Nanobody variants against an Algoriphagus DUF4174 protein

The target is a DUF4174 domain-containing protein from Algoriphagus.

Target sequence: MVVLSSNPSLSLEDFRWKNRLLVIFGEEAIDKNLLETQLDEIQERKLIIMRFQNEELVFSTDTLDINVESFLKLKSRNPRADWVLIGLDGGVKSSGKSRDLDLLKTFKRIDSMPMRQSEMRKDRENS

Starting nanobody, numbered sequentially along the chain: EVQLVESGGGLVQPGGSLRLSCAASGFTFSNSLMSWVRQAPGKGLEWVATISAGSKNIDYVDSVKGRFTISRDNAKKSLYLQMNSLRAEDTAVYYCAKGADPSGPSEYRGQGTLVTVSS

Predicted complex (target, then binder):
Amino acid sequence: MVVLSSNPSLSLEDFRWKNRLLVIFGEEAIDKNLLETQLDEIQERKLIIMRFQNEELVFSTDTLDINVESFLKLKSRNPRADWVLIGLDGGVKSSGKSRDLDLLKTFKRIDSMPMRQSEMRKDRENS
Amino acid sequence: EVQLVESGGGLVQPGGSLRLSCAASGFTFSNSLMSWVRQAPGKGLEWVATISAGSKNIDYVDSVKGRFTISRDNAKKSLYLQMNSLRAEDTAVYYCAKGADPSGPSEYRGQGTLVTVSS
Repeated sequence: MVVLSSNPSLSLEDFRWKNRLLVIFGEEAIDKNLLETQLDEIQERKLIIMRFQNEELVFSTDTLDINVESFLKLKSRNPRADWVLIGLDGGVKSSGKSRDLDLLKTFKRIDSMPMRQSEMRKDRENS
Repeated sequence: EVQLVESGGGLVQPGGSLRLSCAASGFTFSNSLMSWVRQAPGKGLEWVATISAGSKNIDYVDSVKGRFTISRDNAKKSLYLQMNSLRAEDTAVYYCAKGADPSGPSEYRGQGTLVTVSS
């Protein structure tokens, strides 16, 4: 029997210890052409970029079925933020307004995280 | 397993119209961001349009704005692209895609339907 999966939509908690998230609630601030040229750098950092508008997912760098409720709760806990950066541990590591959102600055913030530095050491040891 | 099957392509004269359809299965269509992408001969994939799960958010590449309309029917698990005022540069294989990223995994695109715009 081929059963169509009732695969659960992914909630915020499902990304813990798997991905870092850049969750955008405000206006689109990152050039789509820049995103295309930086896909390897995004993937290397285990980063997923998502944008929400009118309580719906409108953009993601990964193909996902998202349960929006946990992300709307994230928004309500960060009401003055147009975006939040979430680390592997699920914690909010930085946030800001759309004018302050910059992909390369996001990479630098991620690269300063202890878990990211540990990843880079392990990658060198395993290669 | 994601399955996407496009239909409705064909040969049409400049200024003509076509309506593309996509039948989806193997995932929760009503929760998914859906897109049309296209590939012109000898070119890479180009994003065309995206529609959110509840159809509250729709976006198009500039070259098709005002001519193309993306829509969906969540009850029928179907995605549509109404293409009006077709031009030669619209000639491409059109793919229905789960997600918004035209460079995403090929398993999230169908086999495509060919649209040829030629006099």

All structures and binding effects here are computed rather than measured, so they may be mistaken.

N57K, in the binder's CDR2, is predicted to be unfavorable for binding. In the parent, the best design so far, N57 hydrogen-bonds to target N54, E56 and the backbone of Q53, and rests against V58. The lysine design cannot be placed reliably, but a long, charged side chain probably fits this close polar network poorly.

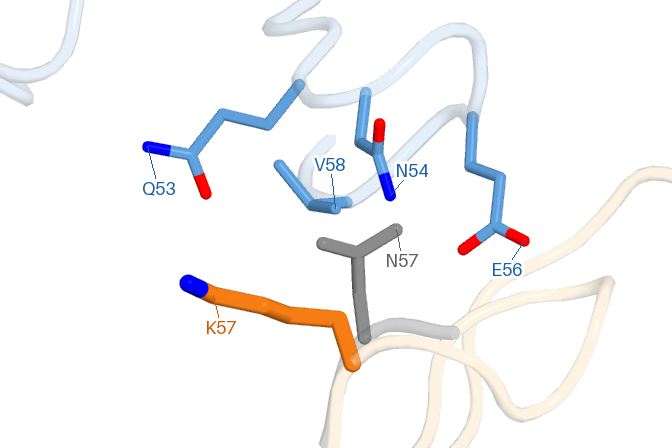
N57K, with the old side chain gray, the new one orange, and target Q53, N54, E56 and V58 blue. The close-ups each come from a single predicted structure, whose polar contacts are dashed; the text follows the consensus of the predictions, so the two can differ.

With N57R, the binder's modelled hold on the target loosens. Its pose is also uncertain. Arginine donates hydrogen bonds readily, but likely lacks the short reach and accepting oxygen that suit asparagine here. N57 stays.

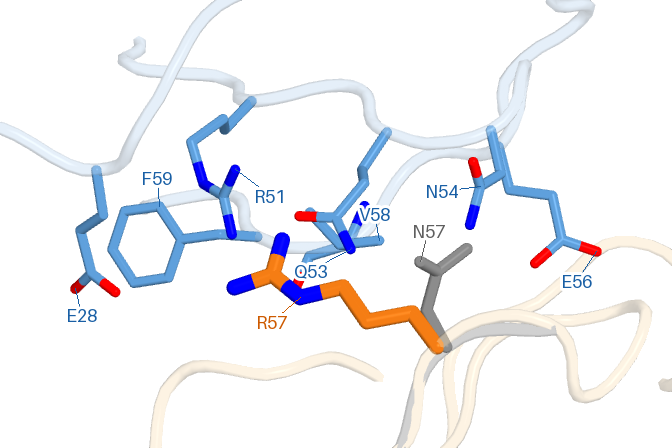
N57R laid onto the parent's pose, near target Q53, N54, E56 and V58.

With K56Y, the binder is expected to bind less tightly. This CDR2 lysine lies against target N54 and E56, and its backbone hydrogen-bonds to E56. Tyrosine could in principle keep that bond, so its bulky ring may be the problem, though there is no dependable pose to check.

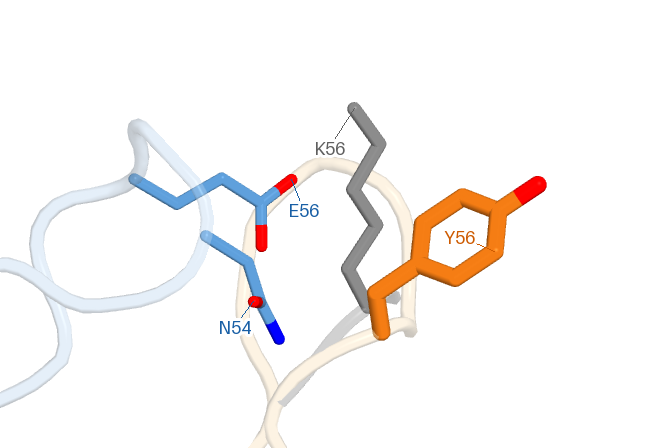
K56Y laid onto the parent's pose, beside target N54 and E56.

Introduce A100S in CDR3 and you get a predicted improvement in binding. Alanine only grazes target F59, whereas serine sits against it and hydrogen-bonds to the backbone of target S60. The added hydroxyl plausibly anchors the loop with little extra bulk. This design becomes the parent.

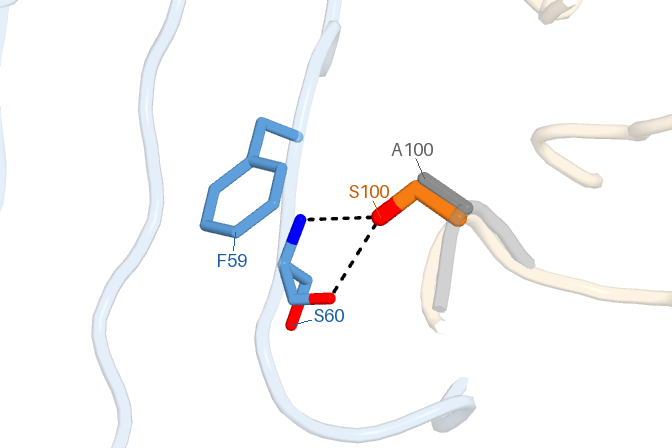
A100S beside target F59 and S60.

S103N, also in CDR3, is computed to be roughly neutral for binding. Both side chains just brush target E36, so the larger amide seems to add nothing. The parent keeps serine.

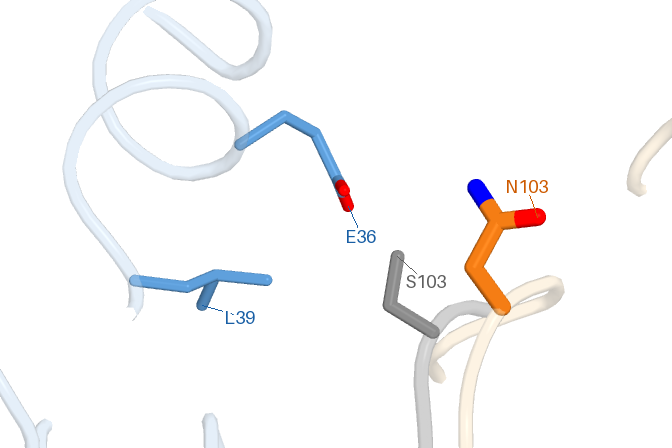
S103N beside target E36 and L39.

With G54A in CDR2, the predicted hold is essentially unchanged. This position hydrogen-bonds to target E56 through its backbone, as alanine still does. The methyl group appears tolerated but is not carried forward.

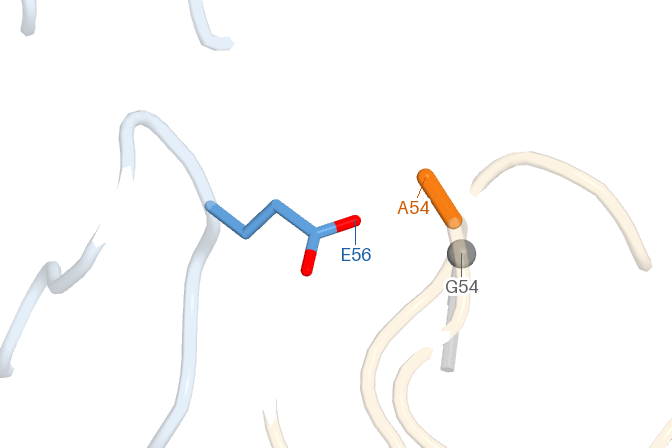
G54A beside target E56.

With D59R, the binder is expected to bind far less tightly. Binder D59, in CDR2, has no consistent target contact in this parent, and the arginine design has no trustworthy pose, so the contacts do not explain the loss. Repulsion from nearby target K32 is one possibility.

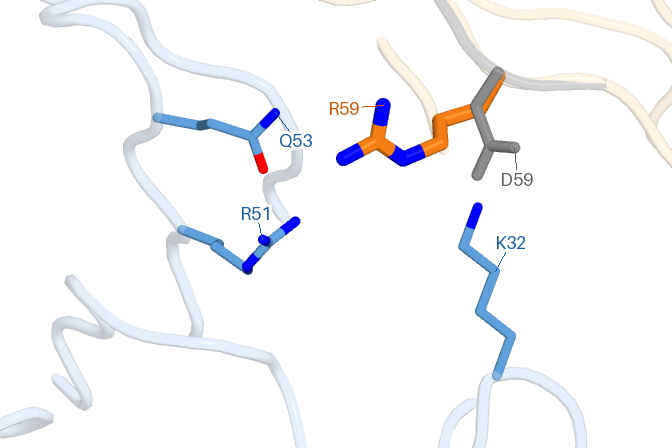
D59R laid onto the parent's pose, near target K32, R51 and Q53.

Introduce K56Y again, now alongside S100, and you get a large predicted decline in binding. The parent's lysine leans on target E56 and bonds to it through the backbone, while the tyrosine design again cannot be positioned with confidence. The change in CDR3 apparently does not make the ring acceptable.

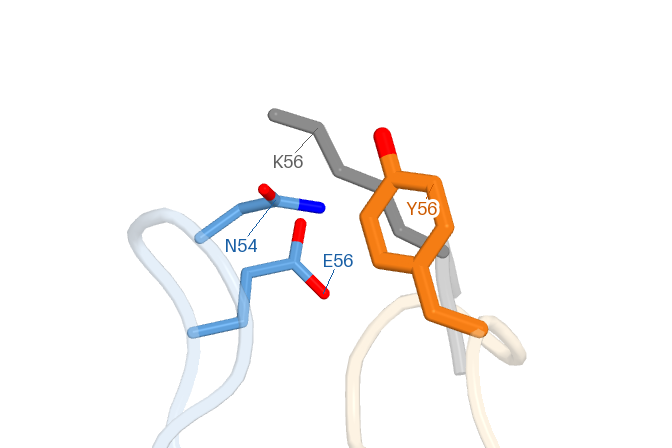
K56Y beside target N54 and E56.

N57P is predicted to be strongly unfavorable for binding. The parent's asparagine hydrogen-bonds to target Q53, N54 and E56. Proline has no polar side chain or backbone NH and may distort CDR2, though its pose is unresolved. Together with the lysine and arginine designs, this suggests that the amide itself matters.

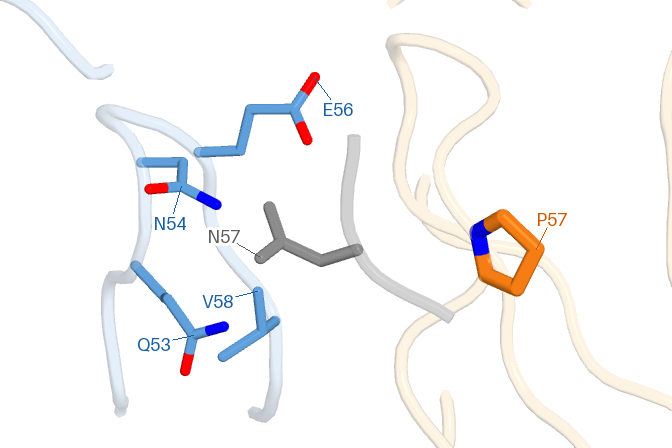
N57P laid onto the parent's pose, near target Q53, N54, E56 and V58.

With S52N, the modelled hold loosens sharply. Binder S52, in CDR2, nestles against target E56 and hydrogen-bonds to it. No reliable pose emerges for asparagine, which is polar too but may be too large for the space.

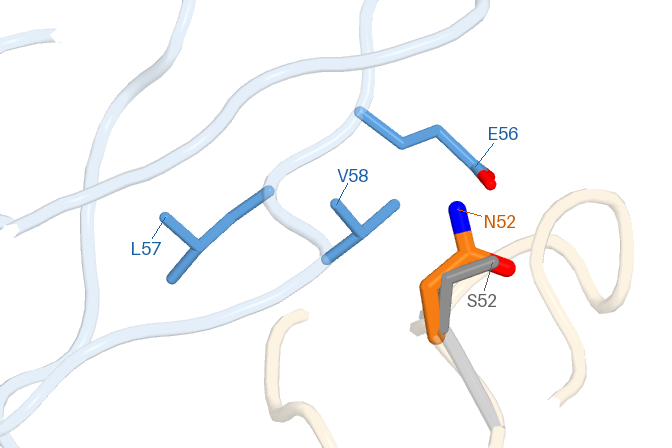
S52N laid onto the parent's pose, near target E56, L57 and V58.

With G104L in CDR3, the binder is expected to bind more tightly. Glycine makes no lasting contact, whereas leucine reaches target L39 and T61, probably burying nonpolar surface. Elsewhere, binder K56 gains a hydrogen bond to the backbone of target N54. The new parent carries A100S and G104L.

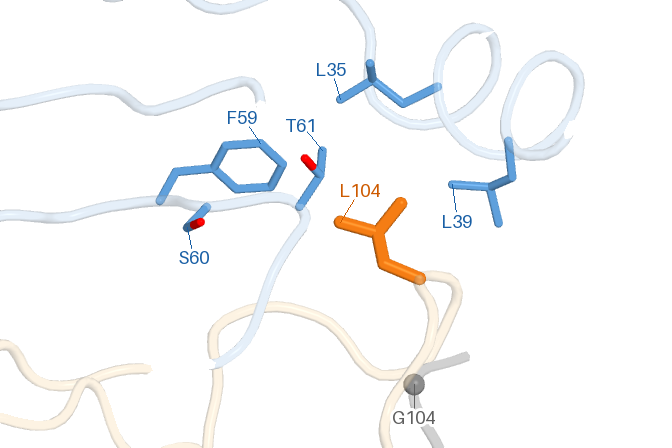
G104L, with the earlier binder laid onto the new pose, near target L35, L39, F59, S60 and T61.

Introduce S103L and you get no real shift in predicted binding. In this parent, S103 both touches target E36 and hydrogen-bonds to it. Leucine keeps the contact without the bond, suggesting that the bond contributes little or that packing makes up for it. Serine stays.

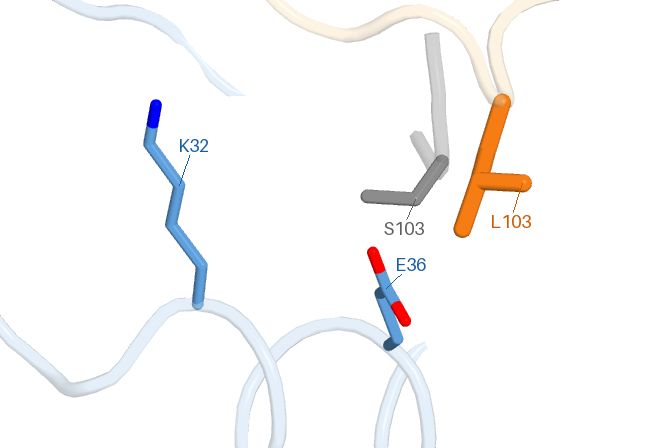
S103L beside target K32 and E36.

S52T is computed to be very unfavorable for binding. Threonine retains a hydroxyl like the one serine offers target E56, yet the design finds no convincing pose. Since asparagine also fares badly, the likely lesson is that position 52 has no room to spare, even for a methyl group.

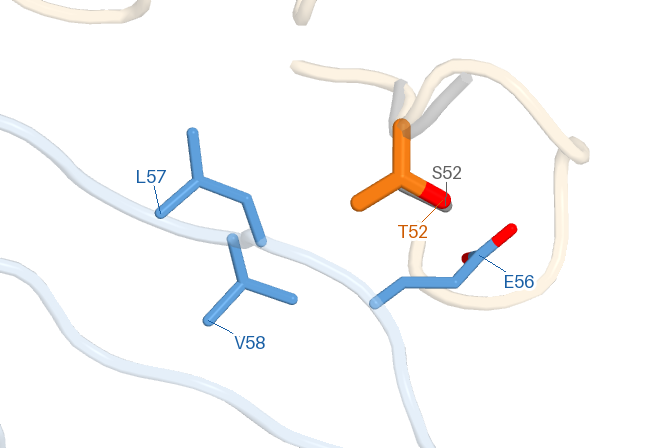
S52T laid onto the parent's pose, near target E56, L57 and V58.

With G99L in CDR3, the predicted hold loosens. Leucine presses against target T63, which glycine only skims, and binder K56 gains a salt bridge to target E55. However, binder K56 and S100 lose their hydrogen bonds to the backbones of target N54 and S60, respectively. Those losses may outweigh the gains, perhaps because glycine lets the loop seat properly. G99 is kept.

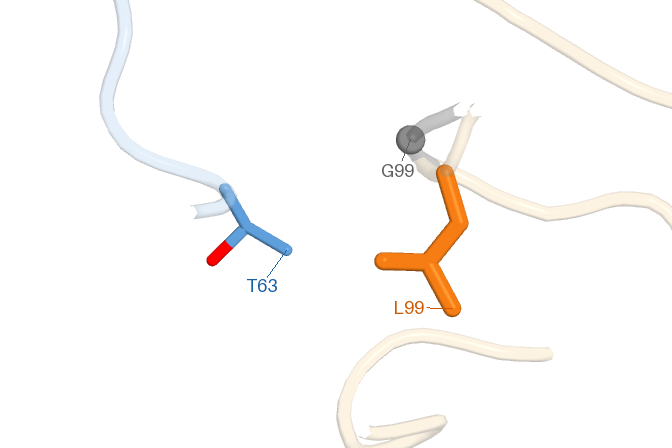
G99L beside target T63.

With D101L in CDR3, the binder is expected to bind far more tightly. Aspartate holds a negative charge close to target E36, itself negative, while leucine settles against target L39, F59 and T61. Binder P102 now rests on target E36, the backbone of binder S103 hydrogen-bonds to that glutamate, and binder D59 forms a salt bridge with target K32. Relief of repulsion and new hydrophobic packing probably both help, but this swap cannot separate them. The design becomes the parent.

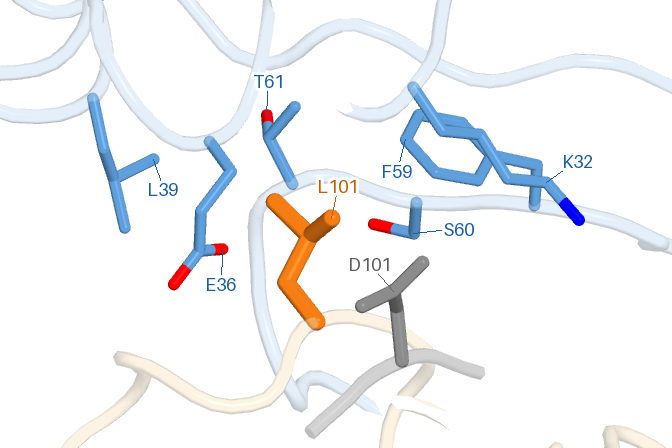
D101L near target K32, E36, L39, F59, S60 and T61.

Introduce G26Y in CDR1 and predicted binding stays about the same. The glycine backbone hydrogen-bonds to target N7, whereas tyrosine makes no persistent contact, so that bond appears dispensable. The parent keeps glycine.

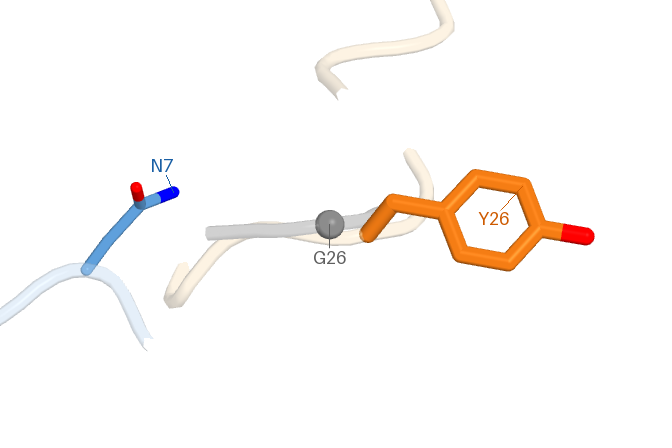
G26Y beside target N7.

The best design combines A100S, D101L and G104L. It has a confidently modelled interface and is predicted to bind far better than the starting nanobody.

Final sequence: EVQLVESGGGLVQPGGSLRLSCAASGFTFSNSLMSWVRQAPGKGLEWVATISAGSKNIDYVDSVKGRFTISRDNAKKSLYLQMNSLRAEDTAVYYCAKGSLPSLPSEYRGQGTLVTVSS

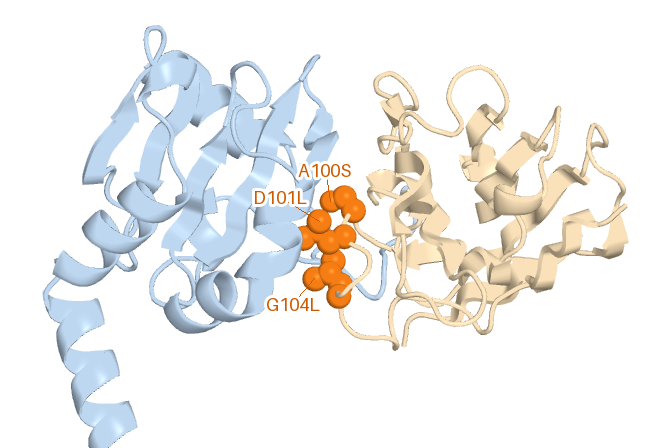
The final complex, with the target pale blue, the binder pale orange, and the side chains from A100S, D101L and G104L as orange spheres.

Against target Q53 to V58, the predictions favor a closely fitted, polar CDR2: a small serine at binder position 52, lysine rather than tyrosine at 56, and asparagine at 57. They also favor aspartate over arginine at binder position 59, which pairs with target K32 in the best design despite lying near target E28.

In CDR3, they favor glycine at 99, a hydroxyl at 100 to meet the backbone of target S60, and leucines at 101 and 104. With both leucines present, L101 covers target L39, F59 and T61, while L104 lies against target D62 and T63. Other contacts persist but are untested: binder L33 on target L57 to F59, binder N31 with target S9, binder S32 and K98 with target D65, and binder Y108 on target T63. Binder positions 26, 54 and 103 tolerate the swaps tried.

The predictions argue against extra bulk at binder positions 52 and 99, losing the amide at 57, and leaving an acidic side chain at 101 beside target E36.